Mutating a minibinder against a Roseivirga DUF4858 protein

The surface this binder covers is made of several β-strands, a neighbouring helix and the loops around them, with aromatic and aliphatic side chains beside a charged patch. The target is a DUF4858 domain-containing protein from Roseivirga sp. 4D4, possibly just one domain of it.

Target sequence: MLRTFILVIALIAQPVIAQEISKEEIRNTIIQTMDYDSTFLAEQKVNIVYVSRSILKPWKKWMFRSGDIKSKNRDRYFSFYDKRLSSYFSSEDIEFMKGQVKSSKKIRRWKTPLGQLEFLRSKGHAETEPNAHVYYSIPLFTKDKEIIVLNYELHVPHGSFGGLFLYKKDKNGIYQYLKFISHWMT

Starting binder, 66 residues: DDDDLPGDVVYRFPGLKIRFRPSGIVNLLFEGISIKKQFAIIFLYLENKENIPKYLEKVVEILKKD

Modelled complex:
Amino acid sequence: MLRTFILVIALIAQPVIAQEISKEEIRNTIIQTMDYDSTFLAEQKVNIVYVSRSILKPWKKWMFRSGDIKSKNRDRYFSFYDKRLSSYFSSEDIEFMKGQVKSSKKIRRWKTPLGQLEFLRSKGHAETEPNAHVYYSIPLFTKDKEIIVLNYELHVPHGSFGGLFLYKKDKNGIYQYLKFISHWMT
Amino acid sequence: DDDDLPGDVVYRFPGLKIRFRPSGIVNLLFEGISIKKQFAIIFLYLENKENIPKYLEKVVEILKKD
């Protein structure tokens, strides 16, 4: 009786299948957030024209671990278990997001510009360009896709800023700004 | 508090902590501040980083607006 019950439990226990996030869904999600953010940037007289071909890779392994992590690079990154982030994510969400990082390792460059933006023409172009340019990570989705985490960096001639942006899906399926958390400027 | 290091200079305002690291990195920790004000405070820094007292004065003005 006990052995039979244990075997039935083991047979019912199935591996958690990570939900795939398509390249098109990734691109569309960034474009939605870009459209939302552009209204606030326009108020600051900032015109984003260019995007980097390179995809930001901010997602470190230690960000997905519980416990008190004494990371040396705490200037720009936080663990998802940090009190500033942990209320938005279950441990299942964090493992799902970790899986997204692993499955996206081969995605290193944007094949086409995002939305209405143009690719930066060269490295020297960014140094003299008066208009803003932006770098994006892949967005990380919670398991139910209700929340995304996006890292981006905005560069202007006199400096730059970046951070972690959280967006929540509204009733119409559109990601709306939720919180700006891990932000830095130079 | 948990992220502060020796040599950091920290300013606290209602809903905002500003941390200046010796490395030159500046961190903004917002709580309960609209995204519109957050962007204003960010871009104010980029325009005024050569004069921190002036920047901080203008931050107070932004935080007081309704």

The binder's third strand runs along target H183 to M185, and its first helix lies across target F40, L41 and F161. All structures here are models, and every effect on binding is computed from them, not measured. Each variant is compared with the template, the best design so far.

F39E/A40E/F43L is predicted to be strongly deleterious. Binder F39 rests on target F40, L41 and F161, whereas glutamate keeps only F40. Leucine at 43 loses target L41, V46, L154 and F161 and lies against the target helix alone, while binder E40 finds no stable partner. Stripping two rings from a hydrophobic surface is the likely cost, though the mutations cannot be separated.

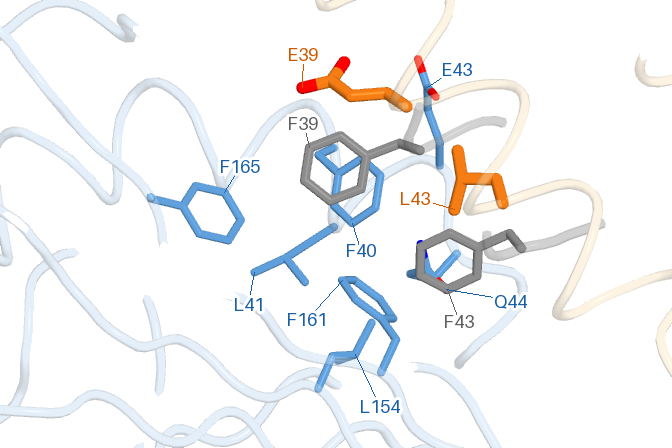
Binder F43L and F39E near target F40, L41, L154 and F161, with old side chains gray, new ones orange and target residues blue. Only one of the repeated predictions is pictured each time, with dashes for its possible hydrogen bonds; a bond that most other predictions lack is treated as absent in the text.

For I25L/F30R/Q38Y, the predicted effect is severely deleterious. In the template, binder I25 touches target D75, F30 leans on target H183, and Q38 hydrogen-bonds to target Y177. The variant cannot be docked reliably, so there are no new contacts to say which change matters.

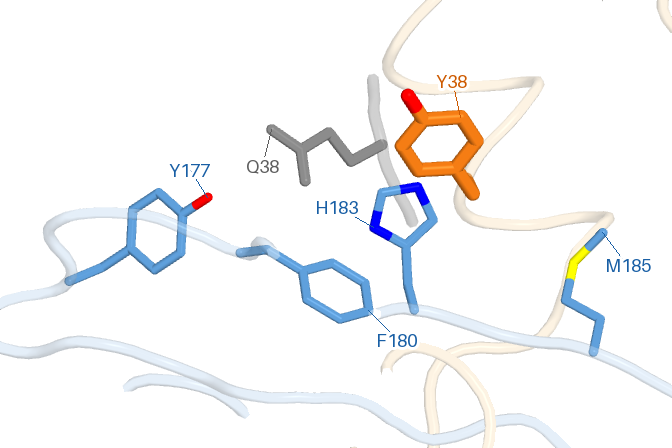
Q38Y superimposed on the template's pose, with target Y177, F180, H183 and M185.

I25R alone is predicted to be neutral. The arginine keeps the contact with target D75, adds a salt bridge to it and reaches target W184, but it also comes up against the positive charge of target R76. Attraction and repulsion may roughly cancel, and the template keeps isoleucine.

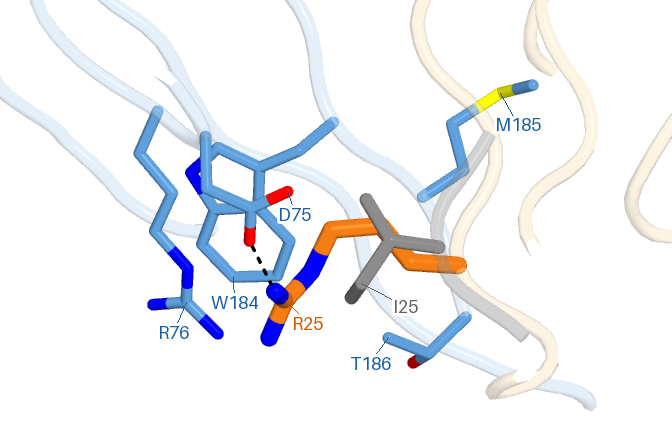
I25R beside target D75, R76 and W184.

N27S/Q38E/L46I comes out as strongly deleterious in the prediction. Binder N27 normally hydrogen-bonds to the backbone of target D75 and H183, Q38 bonds to target Y177, and L46 sits over target G159. Serine may be too short to bridge those backbones, and glutamate cannot donate a hydrogen bond as glutamine does, but with no dependable model of the complex these remain guesses.

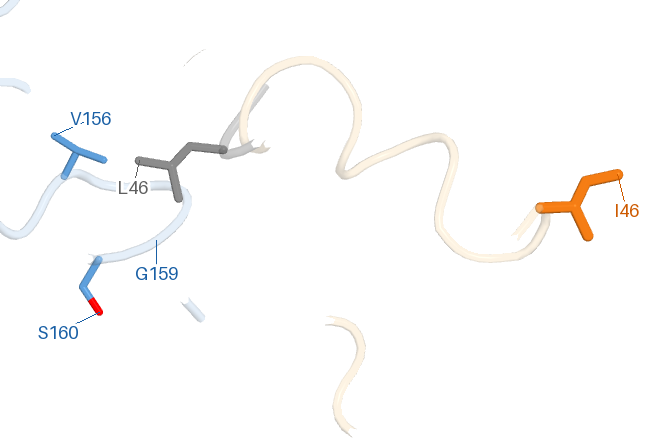
L46I overlaid on the template's pose, near target V156, G159 and S160.

I25H/V26L/F43W is predicted to be deleterious. Binder H25 gains a hydrogen bond to target D75, but L26 only grazes target W184 and loses the backbone pairing that valine has with target M185. Tryptophan at 43 reaches target V156 while giving up L41 and F161. Either the loosened strand or the displaced ring could be responsible.

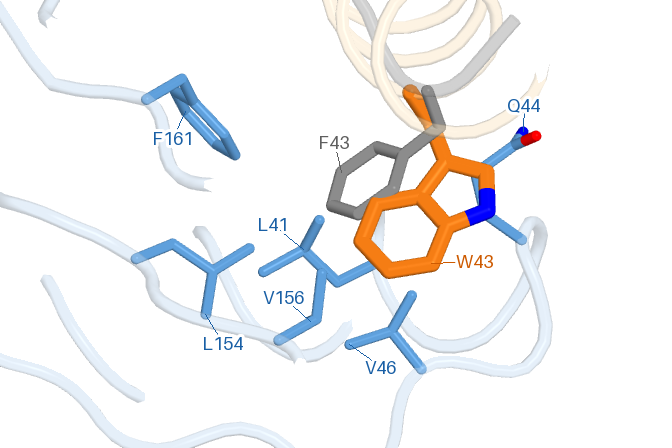
F43W among target L41, Q44, V46, L154, V156 and F161.

The single mutation F39H is deleterious by prediction. Histidine still meets target F40 but no longer L41 or F161. Being smaller and more polar than phenylalanine, it probably makes a poorer fit to this hydrophobic site, even though it is also a ring.

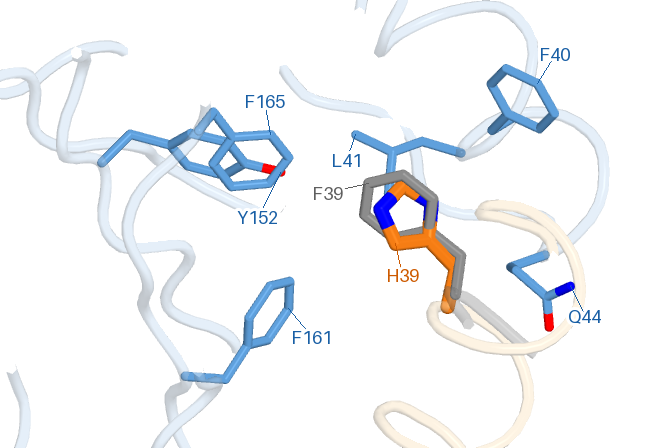
F39H with target F40, L41, F161 and F165.

L28P is predicted to be highly deleterious. Binder L28 lies against target H183 and M185, and the proline variant has no trustworthy placement. Proline lacks a backbone NH and fits poorly in a strand, so it plausibly disturbs the pairing as well as removing the leucine's contacts.

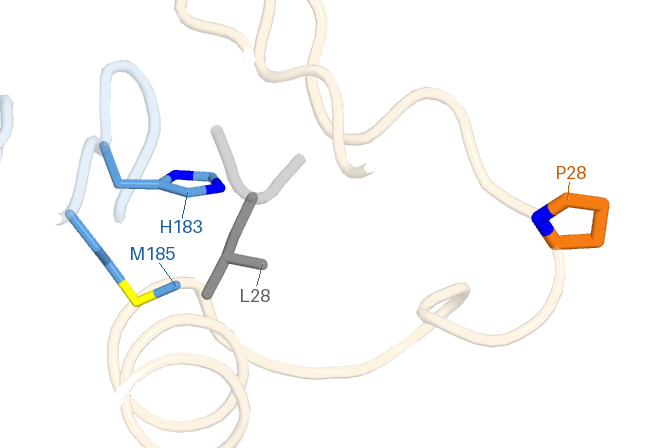
L28P placed on the template's pose, next to target H183 and M185.

With I35V/Q38E/F43L, the prediction is again strongly deleterious. The mutations shorten binder I35, which contacts target F40 and Y177, put a charge on the partner of Y177 at binder position 38, and remove the ring that spans target L41, L154 and F161. No convincing complex emerges, so blame cannot be apportioned.

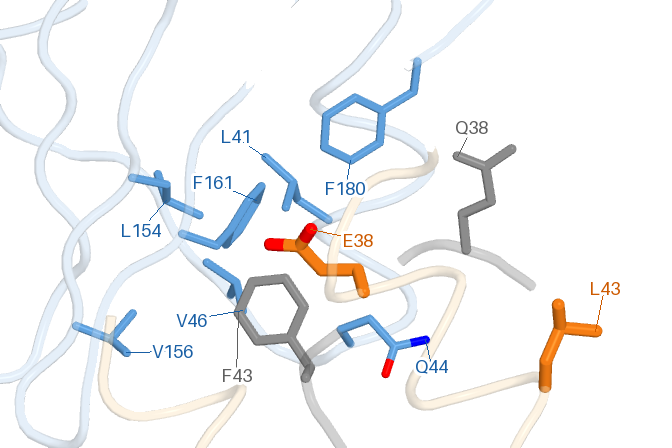
F43L and Q38E superimposed on the template's pose, with target L41, L154, F161 and F180.

I25M/V26Q/L29I is predicted to have a large deleterious effect. All three lie in the binder's third strand, where I25 touches target D75, V26 pairs with and rests on target M185, and L29 just brushes target R84. Losing a β-branched, strand-favouring residue at 26 is one possible cause, but the variant's position is too uncertain to check.

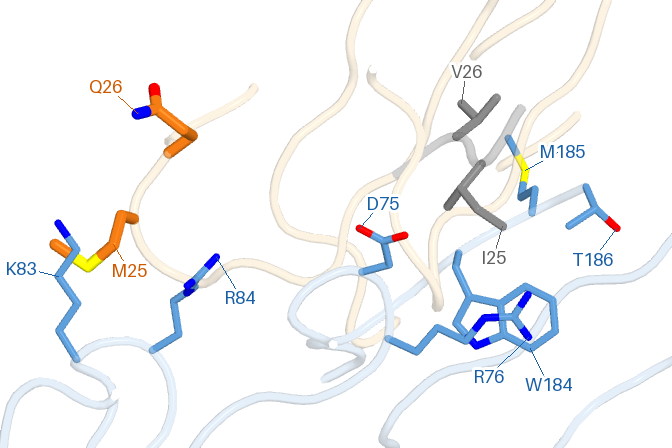
I25M and V26Q overlaid on the template's pose, near target D75, R76, W184 and M185.

L46F is predicted to be beneficial. Where leucine meets only target G159, phenylalanine spreads across target V156, G159, S160 and F161. Glycine leaves the backbone exposed, and a flat ring probably covers it well while extending the hydrophobic contact to its neighbours. Binder F30 also picks up target S182. This variant becomes the template.

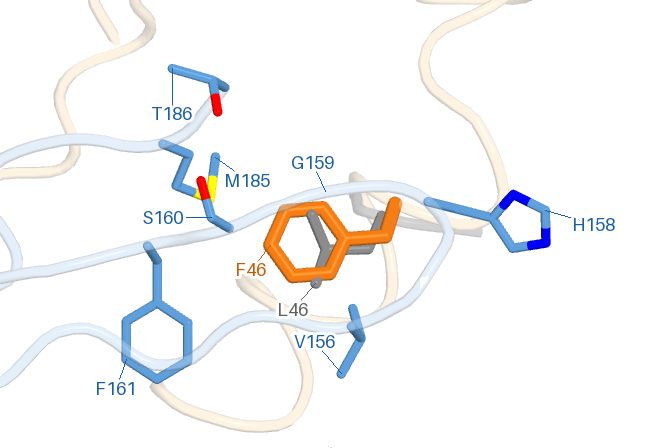
L46F over target V156, G159, S160 and F161.

The prediction for L29D/K36R/E61K is strongly deleterious. In this template, binder L29 lies against target R84, K36 touches target F40 and forms a salt bridge with target E43, and E61 has no lasting contact. Aspartate might seem a good partner for R84, but it is a poor strand former. The variant has no reliable docking, leaving the cause open.

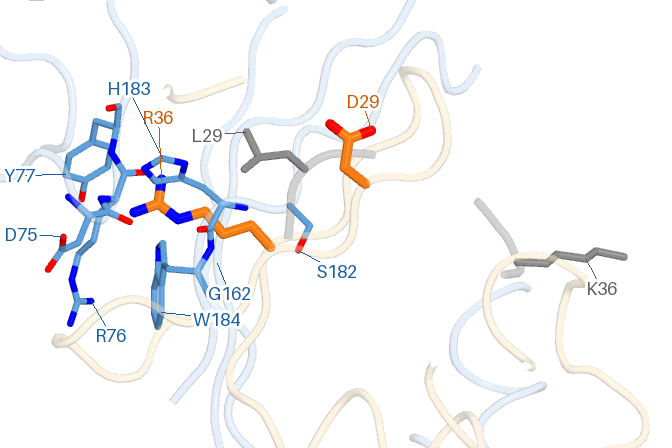
K36R and L29D placed on the template's pose, with target D75, R76, H183 and W184.

K36R/K54E/K64E is predicted to be strongly beneficial. Arginine keeps the lysine's contacts with target F40 and E43, and positions 54 and 64, in the binder's second helix, stay clear of the target before and after. The differences appear elsewhere: binder L28 gains backbone pairing with target H183 and contact with S182, and Q38 bonds to the backbone of target F180, while binder D3 loses its salt bridge to target R84.

The mutated residues' own contacts do not explain the gain, and none can be credited alone. Since R36 is accommodated here, L29D or E61K looks the likelier problem in the preceding variant. All three new mutations pass into the template.

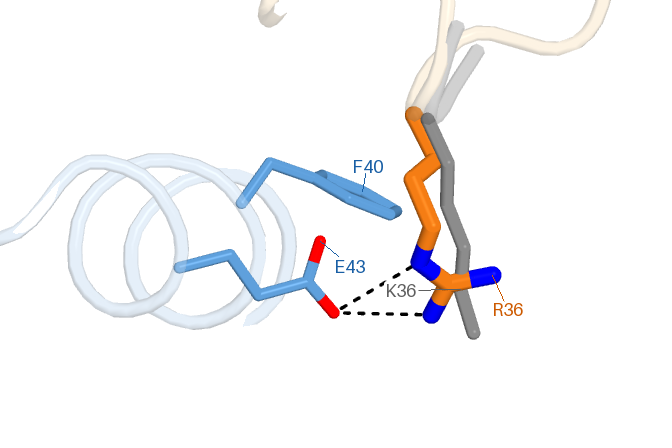
K36R beside target F40 and E43.

Q38M is strongly deleterious in the prediction. Binder Q38 now hydrogen-bonds to the backbone of target F180 and S182 and to the S182 side chain. Methionine trades these bonds for nonpolar contact with target F165 and F180, and binder F39 and F43 lose hold of target F180 and F161, respectively. The amide appears to help seat the helix, which would also fit the poor showing of the variants containing Q38E or Q38Y.

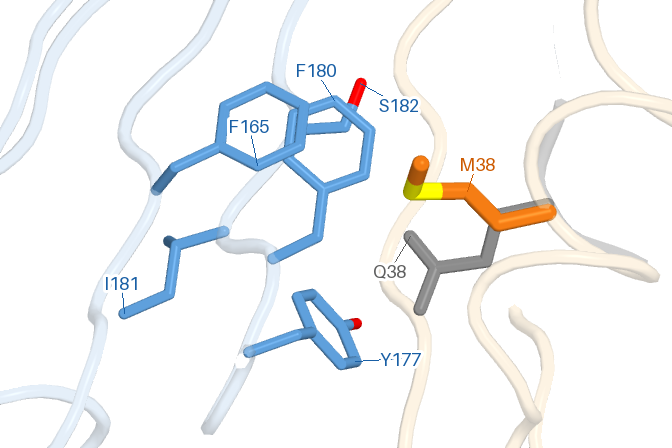
Q38M with target F165, F180 and S182.

F39M is predicted to be very deleterious. Methionine retains target F161 and F180 but loses F40 and L41, and the bond from binder Q38 to the F180 backbone goes too. Taken with glutamate and histidine, this suggests that the site needs a side chain both nonpolar and broad enough to span the target's helix and strands.

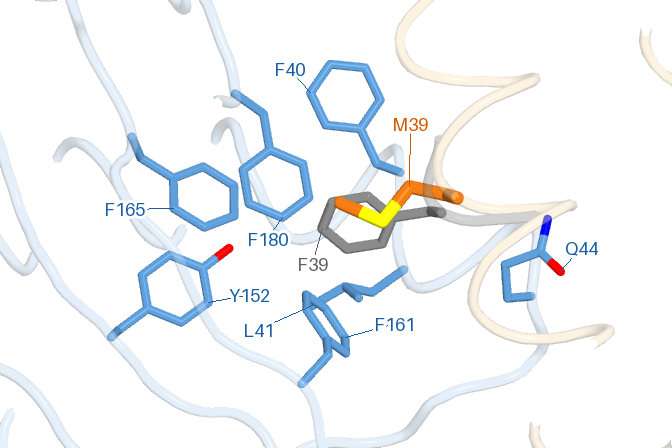
F39M among target F40, L41, F161 and F180.

For L28Y, the predicted outcome is strongly deleterious. Binder L28 fits against target S182 and M185 while its backbone pairs with H183. A tyrosine ring may be too bulky for that space, although the model gives no firm placement to confirm it.

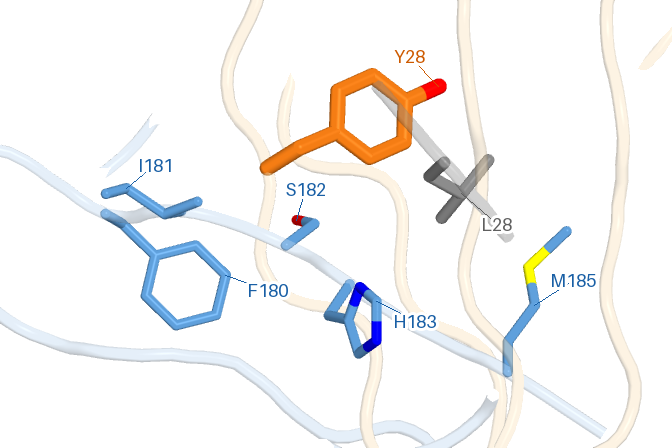
L28Y superimposed on the template's pose, near target S182, H183 and M185.

I25S/L28H/R36E is predicted to be heavily deleterious. Binder S25 loses target D75. H28 still touches target M185, but its backbone pairs with S182 instead of H183, hinting at a slipped strand. E36 keeps target F40 but loses the salt bridge to E43, and binder Q38 loses its backbone bonds. New salt bridges from binder D3 to target R84 and binder E31 to target K179 evidently do not compensate.

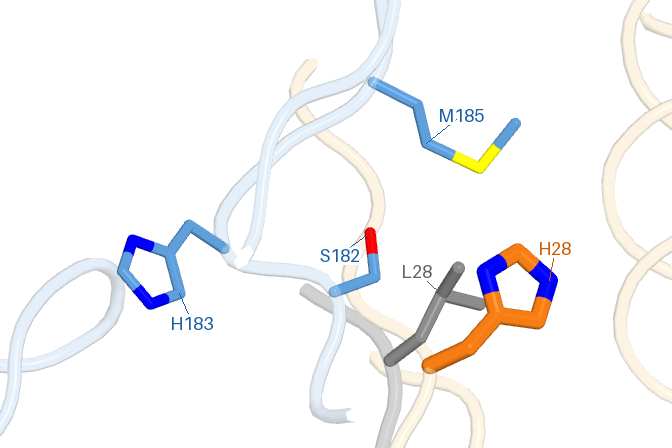
L28H with target S182, H183 and M185.

The best design overall carries K36R/L46F/K54E/K64E. It is predicted to bind much better than the start, and its interface is modelled with confidence.

Final sequence: DDDDLPGDVVYRFPGLKIRFRPSGIVNLLFEGISIRKQFAIIFLYFENKENIPEYLEKVVEILEKD

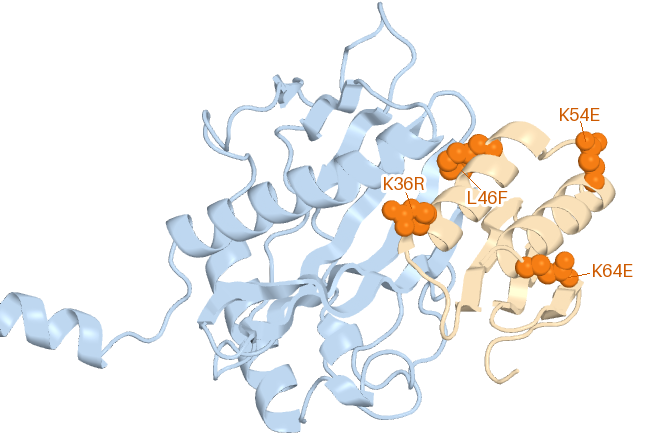
The final complex, target pale blue and binder pale orange, with side chains that differ from the start as orange spheres.

The predictions favour a binder that pairs a strand with target H183 to M185 and lays a hydrophobic helix face beside it. On the helix, they favour phenylalanine at 39 for target F40, L41, F161 and F180, and at 46 over target G159. Glutamine at 38 supplies hydrogen bonds to target F180 and S182. F43, I35 and a positive residue at 36, facing target E43, are worth keeping, though they are only tested in combination. On the strand, leucine is preferred at 28, V26 and N27 hold the target's backbone in the models, and position 25 accepts isoleucine or arginine. The predictions argue against proline or a large ring at 28, a nonpolar replacement at 38, and polar or slimmer side chains at 39, and they give no sign that extra peripheral salt bridges can make up for a disturbed centre.